# Designing an antibody Fv against a TIGR02647 family protein

The target is a TIGR02647 family protein from Pseudomonadota: MPYTQELIEEMNLLARYDLSNSLAGLKVHHDATQEVLAGIKRLHEKGLISQVDGGYLTGLGRDAAEHAQVLLTILNPTA

The starting Fv, with heavy (HC) and light (LC) chains each numbered sequentially: VH: EVTLKESGPALVKPTQTLTLTCTFSGFSMSTGGGIVGWIRQPPGKALEWLANIYYTDVKVYNPSLKNRLTISKDTSKNQVVLTMTNMDPVDTATYYCARFEPDYFDVWGQGTMVTVSS VL: DIQMTQSPSSLSASVGDRVTITCLASEDIGVYLAWYQQKPGKAPKLLIYAVDNLESGVPSRFSGSGSGTDYTLTISSLQPEDFATYYCQQDFHSVITFGGGTKVEIK

Predicted complex (target, then binder):
């Protein structure tokens, strides 16, 4: 299986970003689930988001989020 | 203190492969998000970005030069290496390595001048 | 690829002048713009990141503004140490491009 649960969590977080508004960031509060907190931290460590608890997409993060959201659009054509 | 220093040959003949090494200190690429990029500048001309390498080993290249560039890292030596194949006199430039603090280059090396001529 | 067009390519100004440098992107790059200063024989130095955030140690006479495709670097009162070449840079995606540069010279 090429998609681990950790990678799925990371892709779900990237899918939450509004790609039409670079000023709209994401903030994960300290009371989120451990899976979400660990996922957002991994995105930051990979250089995909600006802050350890969310923030804005970096340039590479934007590439990743666009691919994730395009894939979801193709797989869910009525969404 | 973060520093980066470029090393490599000052003179390369046309068609040869250029190998440049960036040796850095004050940050790590073994964990936690270190990113290093390469930028060149022909004499009297604009900056041109070449490539970035992330601590995750993700590599991003300038699309116009992608077929000529390879970037790699040796995190145990705090080094990043750039190779550029099939050098031509138009590739004569100062080559810089710099730390990429996602989305900008916050610390630059002093640069190394590479001349490509017969 | 996103092209960055800088204008003017050069300008002459006096100490105390207000200087404005423009960078036009070929498409909307949002907040993904930085400005660099380069003095002759030296490496570039980061001035401004994310359009309008001054890097630590950069004098307050420097400011950035803009959105969409139009971006501006302003020096409110030019100082002798500000004679240099200035570059904008975008990374809206992971591919980076620089503007052609604006050389600011003594009048």

All structures and binding outcomes here are computed predictions, and none comes from an experiment.

## Around target Y56 and T58

What do HC Y54->D/Y55->F and LC Y32->G/F92->I do to the starting design, our first parent? Predicted affinity is far lower. In the parent, HC Y54 and Y55 rest on target L60 and E45, LC F92 meets target R62, and LC Y32 spans target S22, L57, T58 and R62. Losing aromatic surface may be costly, but the mutant cannot be placed reliably, so its contacts are unknown.

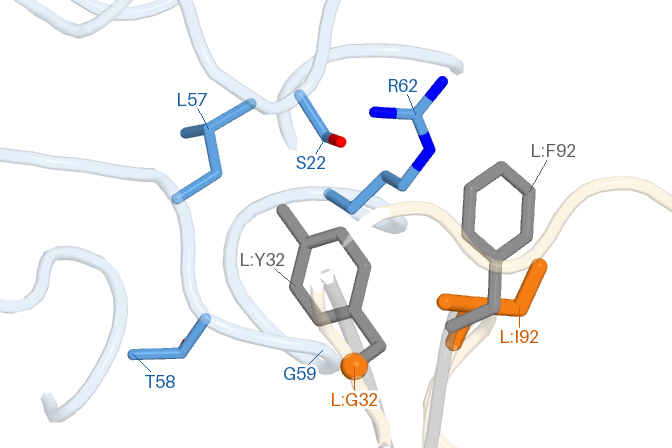
LC Y32->G/F92->I overlaid on the parent's pose, with old side chains gray, new ones orange, and target S22, L57, T58 and R62 blue. Only one of the repeated predictions is pictured each time, with dashes for its possible hydrogen bonds; a bond that most other predictions lack is treated as absent in the text.

How about HC V58->F/P102->N with LC V31->I/V51->A? This mutant comes out ahead in the prediction and becomes the parent. Where proline leaned on target T58, HC N102 hydrogen-bonds to the target's S50 backbone and Y56. LC I31 keeps target S22 and L23 while reaching Y56, HC F58 stays on target L60, and LC 51 remains without a steady contact. The added bonds and packing probably help, though no mutation is isolated.

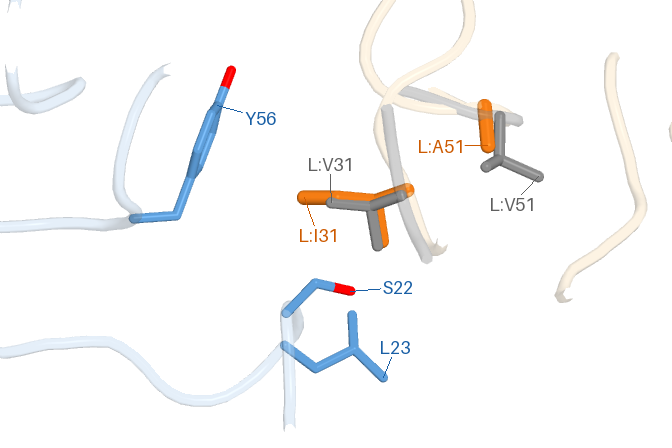
LC V31->I/V51->A, shown with target S22, L23 and Y56.

Where do HC T56->N/V60->K/N102->G and LC I31->V lead? The predicted effect is strongly negative. HC G102 gives up asparagine's hydrogen bonds, HC N56 only grazes target K46, and LC V31 lacks the backbone bond to target S22. HC K60 finds no steady partner to offset these losses.

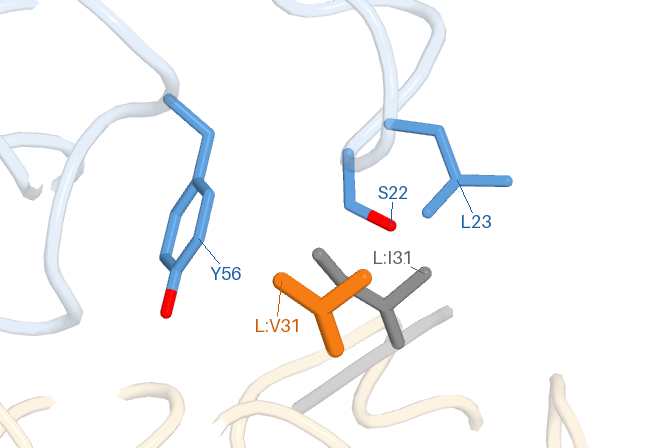
LC I31->V beside target S22, L23 and Y56.

What follows from HC T31->K/D103->T? The pair is predicted to destabilize the complex. HC T103 still sits against target T58 but loses aspartate's hydrogen bond to the target G59 backbone, and LC I31 and Y32 let go of target S22. HC 31 makes no steady contact in either form.

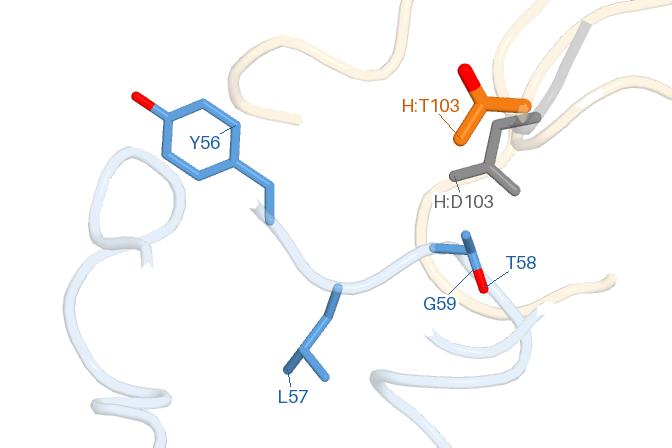
HC D103->T with target Y56, L57, T58 and G59.

## The light-chain loops

How does HC G32->D/Y55->R/F100->L with LC Y32->H fare? Predicted affinity is higher, and all four mutations carry forward. The smaller LC H32 retains only target Y56 from tyrosine's broad footprint, while LC D28 and F92 pick up target S22 and LC H93 gains target R62. HC R55 has less contact with target E45 than tyrosine had, and HC 32 and 100 have no steady partners. With gains and losses mixed, the contacts do not clearly explain the result.

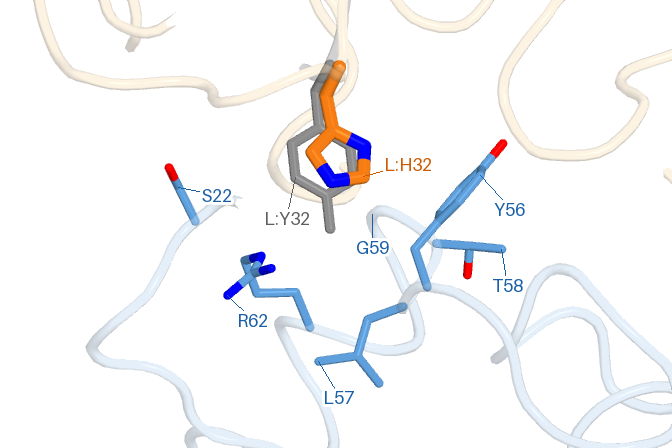
LC Y32->H among target S22, Y56, L57, T58 and R62.

What happens with HC I35->N/D103->Y and LC H32->S/H93->Y? The mutant falls far behind in the prediction. The changes remove the HC carboxylate bonded to target G59 and the LC histidines lying against target Y56, R62 and D63; HC I35 only brushed target G47. The tyrosines may crowd the site, but there is no dependable structure to check.

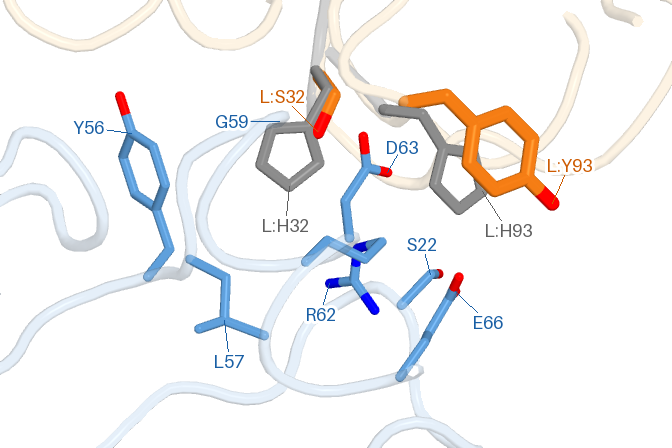
LC H32->S/H93->Y overlaid on the parent's pose, near target Y56, R62, D63 and E66.

And HC N102->G/Y104->Q with LC I31->V/H32->Y? Predicted affinity is lower. The original LC residues recover contacts with target S22, L23 and L57 but leave target Y56. HC G102 loses target S50, and LC D28 loses its bond to target S22, either of which could contribute. HC 104 has no steady contact before or after.

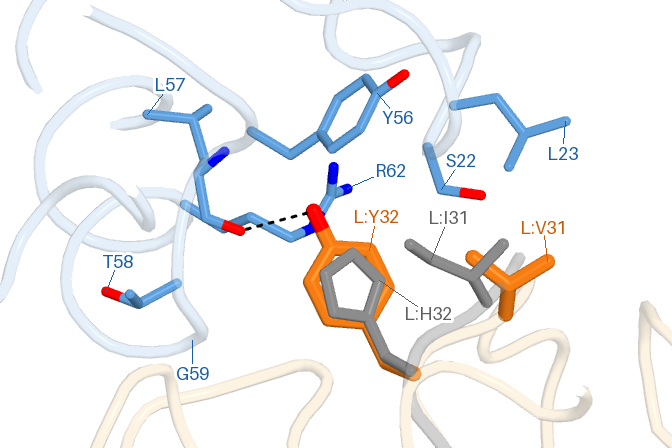
LC I31->V/H32->Y with target S22, L23, Y56, L57 and R62.

## Along the target's G59 to E66 helix

What does HC V60->K/D103->T do to this parent? It is predicted to stabilize the complex, making this mutant the new parent. Valine only skimmed target L60, whereas the long, positive HC K60 forms a salt bridge with target D63. HC T103 keeps target T58 and again drops the bond to target G59. The bridge plausibly outweighs that loss. Both mutations appeared separately in losing mutants that lacked the bridge, so context seems to matter.

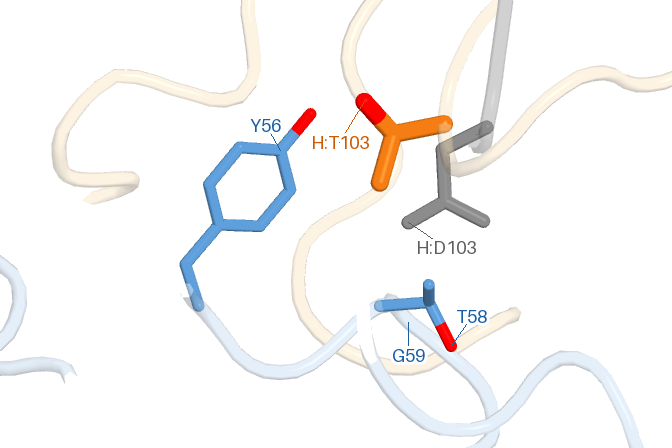
HC D103->T beside target Y56, T58 and G59.

How does the complex respond to HC N102->G and LC I31->V/H32->Y/F92->V? Predicted affinity is much lower. HC G102 cannot fill asparagine's place against target S50 and T58, and LC V92 hardly reaches target R62, where phenylalanine spanned target S22 and R62. The contacts regained by LC V31 and Y32 apparently do not compensate.

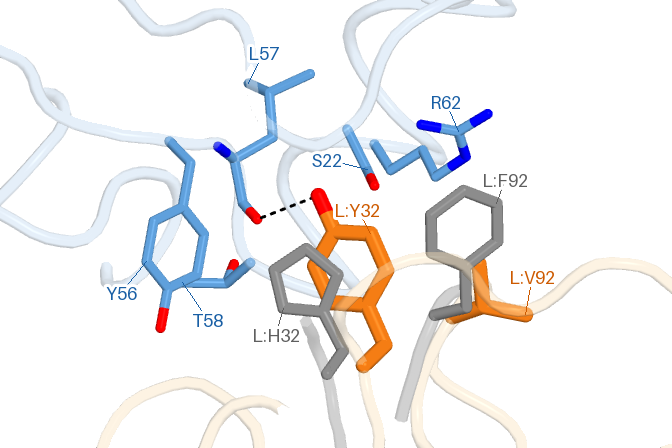
LC H32->Y/F92->V with target S22, Y56, L57 and R62.

What about HC F58->Y/K60->Y/N102->T with LC H93->Y? The predicted effect is negative, and large. HC Y58 and T102 preserve their positions' packing. However, HC Y60 trades the salt bridge for a hydrogen bond to target D63 and contact with target L60, LC Y93 loses the bond to target E66, and LC S94 releases target L60 and D63. Poorer pairing with these acidic residues is a likely cause.

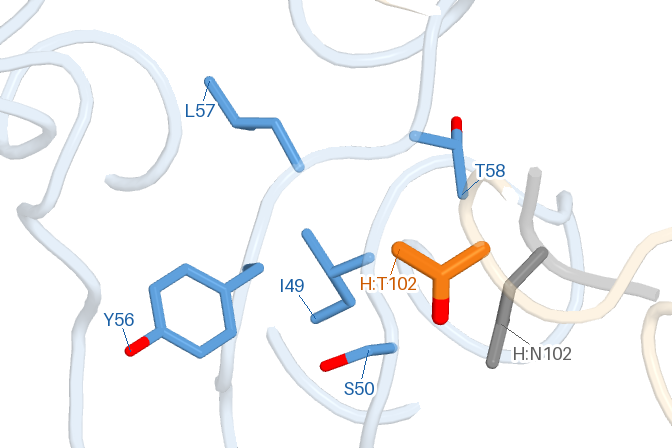
HC N102->T among target I49, S50, Y56 and T58.

Which way do HC R55->Y and LC H93->D move the prediction? This mutant comes out behind. HC Y55 settles against target E45 and K46, more contact than arginine made, but LC D93 loses histidine's hold on target R62 and E66. Its negative charge may also be repelled by target D63 and E66.

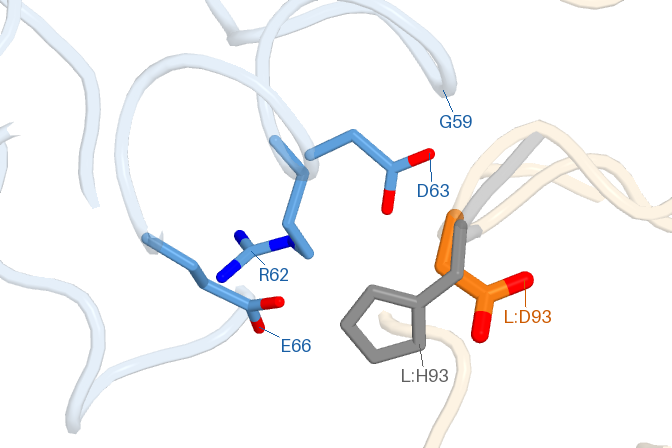
LC H93->D near target G59, R62, D63 and E66.

## The patches at target E45 and Y56

What comes of HC I35->H/R55->K/F58->L with LC I31->M? Together they are predicted to destabilize the complex greatly. HC H35 gains contact with target G47, HC K55 stays marginal at target E45, and HC L58 still meets target L60, though without a ring. LC M31 shifts from target Y56 to L23, and LC D28 loses target S22. These modest shifts do not readily explain so large a drop.

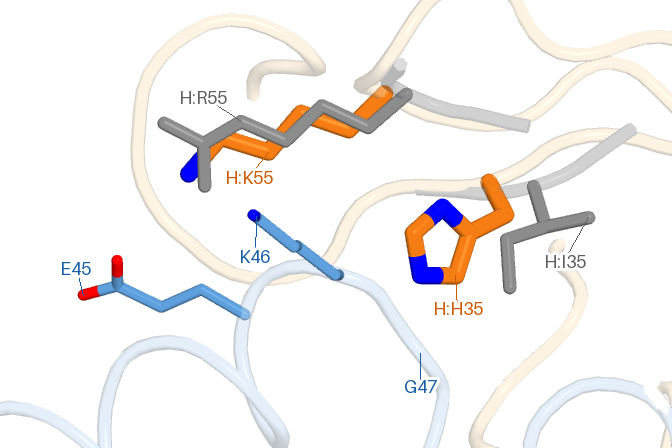
HC I35->H/R55->K with target E45, K46 and G47.

What if two glycines gain side chains, through HC G33->N and LC G30->S? The predicted effect is negative. HC N33 turns a faint contact into packing against target E45 and adds a hydrogen bond to target H44. LC S30 remains peripheral, while LC D28 and F92 both lose target S22. Glycine's backbone freedom may help these loops sit well.

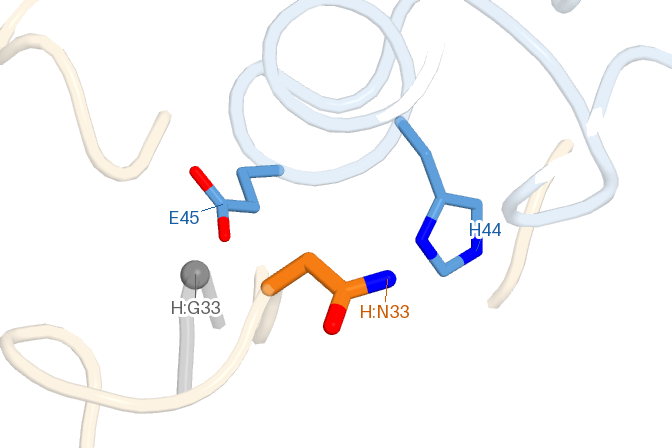
HC G33->N beside target H44 and E45.

How do HC R55->K and LC H32->V compare with the parent? Predicted affinity is lower. Lysine, like arginine, scarcely meets target E45. LC V32 loses histidine's contact with target Y56, and neighbouring LC I31 loses it too, suggesting that a short, branched side chain substitutes poorly for the ring.

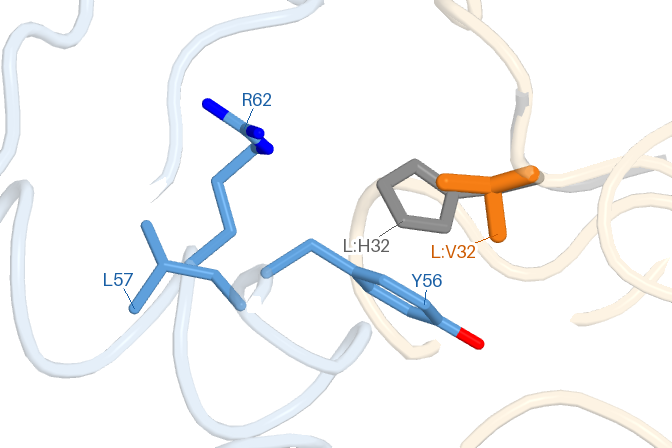
LC H32->V with target Y56, L57 and R62.

What is the result of HC T56->G and LC H32->G? The mutant comes out behind in the prediction. HC T56 lay against target K46 and LC H32 against target Y56, and neither glycine keeps a steady contact. Either loss could be responsible.

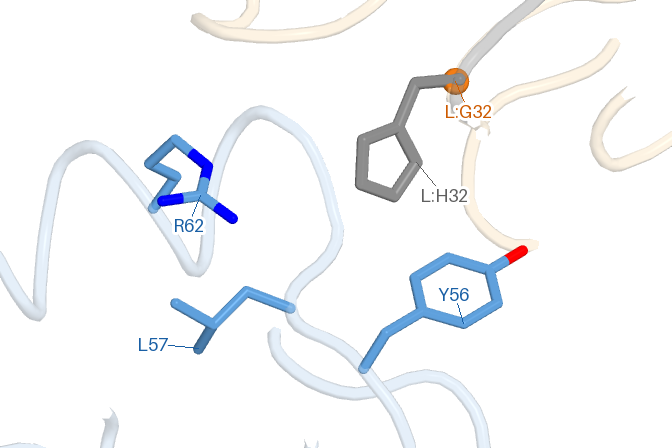
LC H32->G near target Y56, L57 and R62.

## The whole interface

The best design is the parent formed by HC V60->K/D103->T, with a confidently modelled interface and far higher predicted affinity than the start. Altogether it carries HC G32->D/Y55->R/V58->F/V60->K/F100->L/P102->N/D103->T and LC V31->I/Y32->H/V51->A.

Its sequence: VH: EVTLKESGPALVKPTQTLTLTCTFSGFSMSTDGGIVGWIRQPPGKALEWLANIYRTDFKKYNPSLKNRLTISKDTSKNQVVLTMTNMDPVDTATYYCARLENTYFDVWGQGTMVTVSS VL: DIQMTQSPSSLSASVGDRVTITCLASEDIGIHLAWYQQKPGKAPKLLIYAADNLESGVPSRFSGSGSGTDYTLTISSLQPEDFATYYCQQDFHSVITFGGGTKVEIK

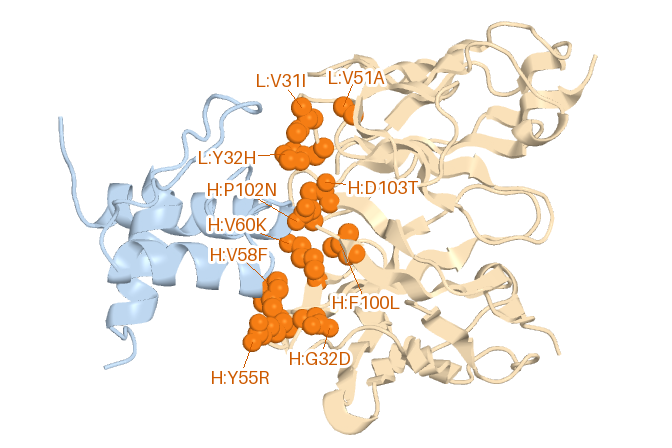
The final complex, with the target pale blue, the binder pale orange and side chains that differ from the start as orange spheres.

Because mutations always came in groups, preferences at single positions are inferences. Along the target helix, the predictions favor a positive HC K60 and a hydrogen-bonding LC S94 at target D63, with LC H93 bonded to target E66. Aromatic rings flank these polar pairs: HC Y54 and F58 on target L60, and LC F92 on target R62.

On the target's loops, they favor small polar side chains, HC N102 and T103, around target S50 and T58. Target Y56 suits the hydrophobic LC I31 and the compact ring of LC H32, while LC D28 supplies a hydrogen bond to target S22. They disfavor glycine at HC 102, small side chains without a ring at LC 32, aliphatic replacements at LC 92, and aspartate or tyrosine at LC 93.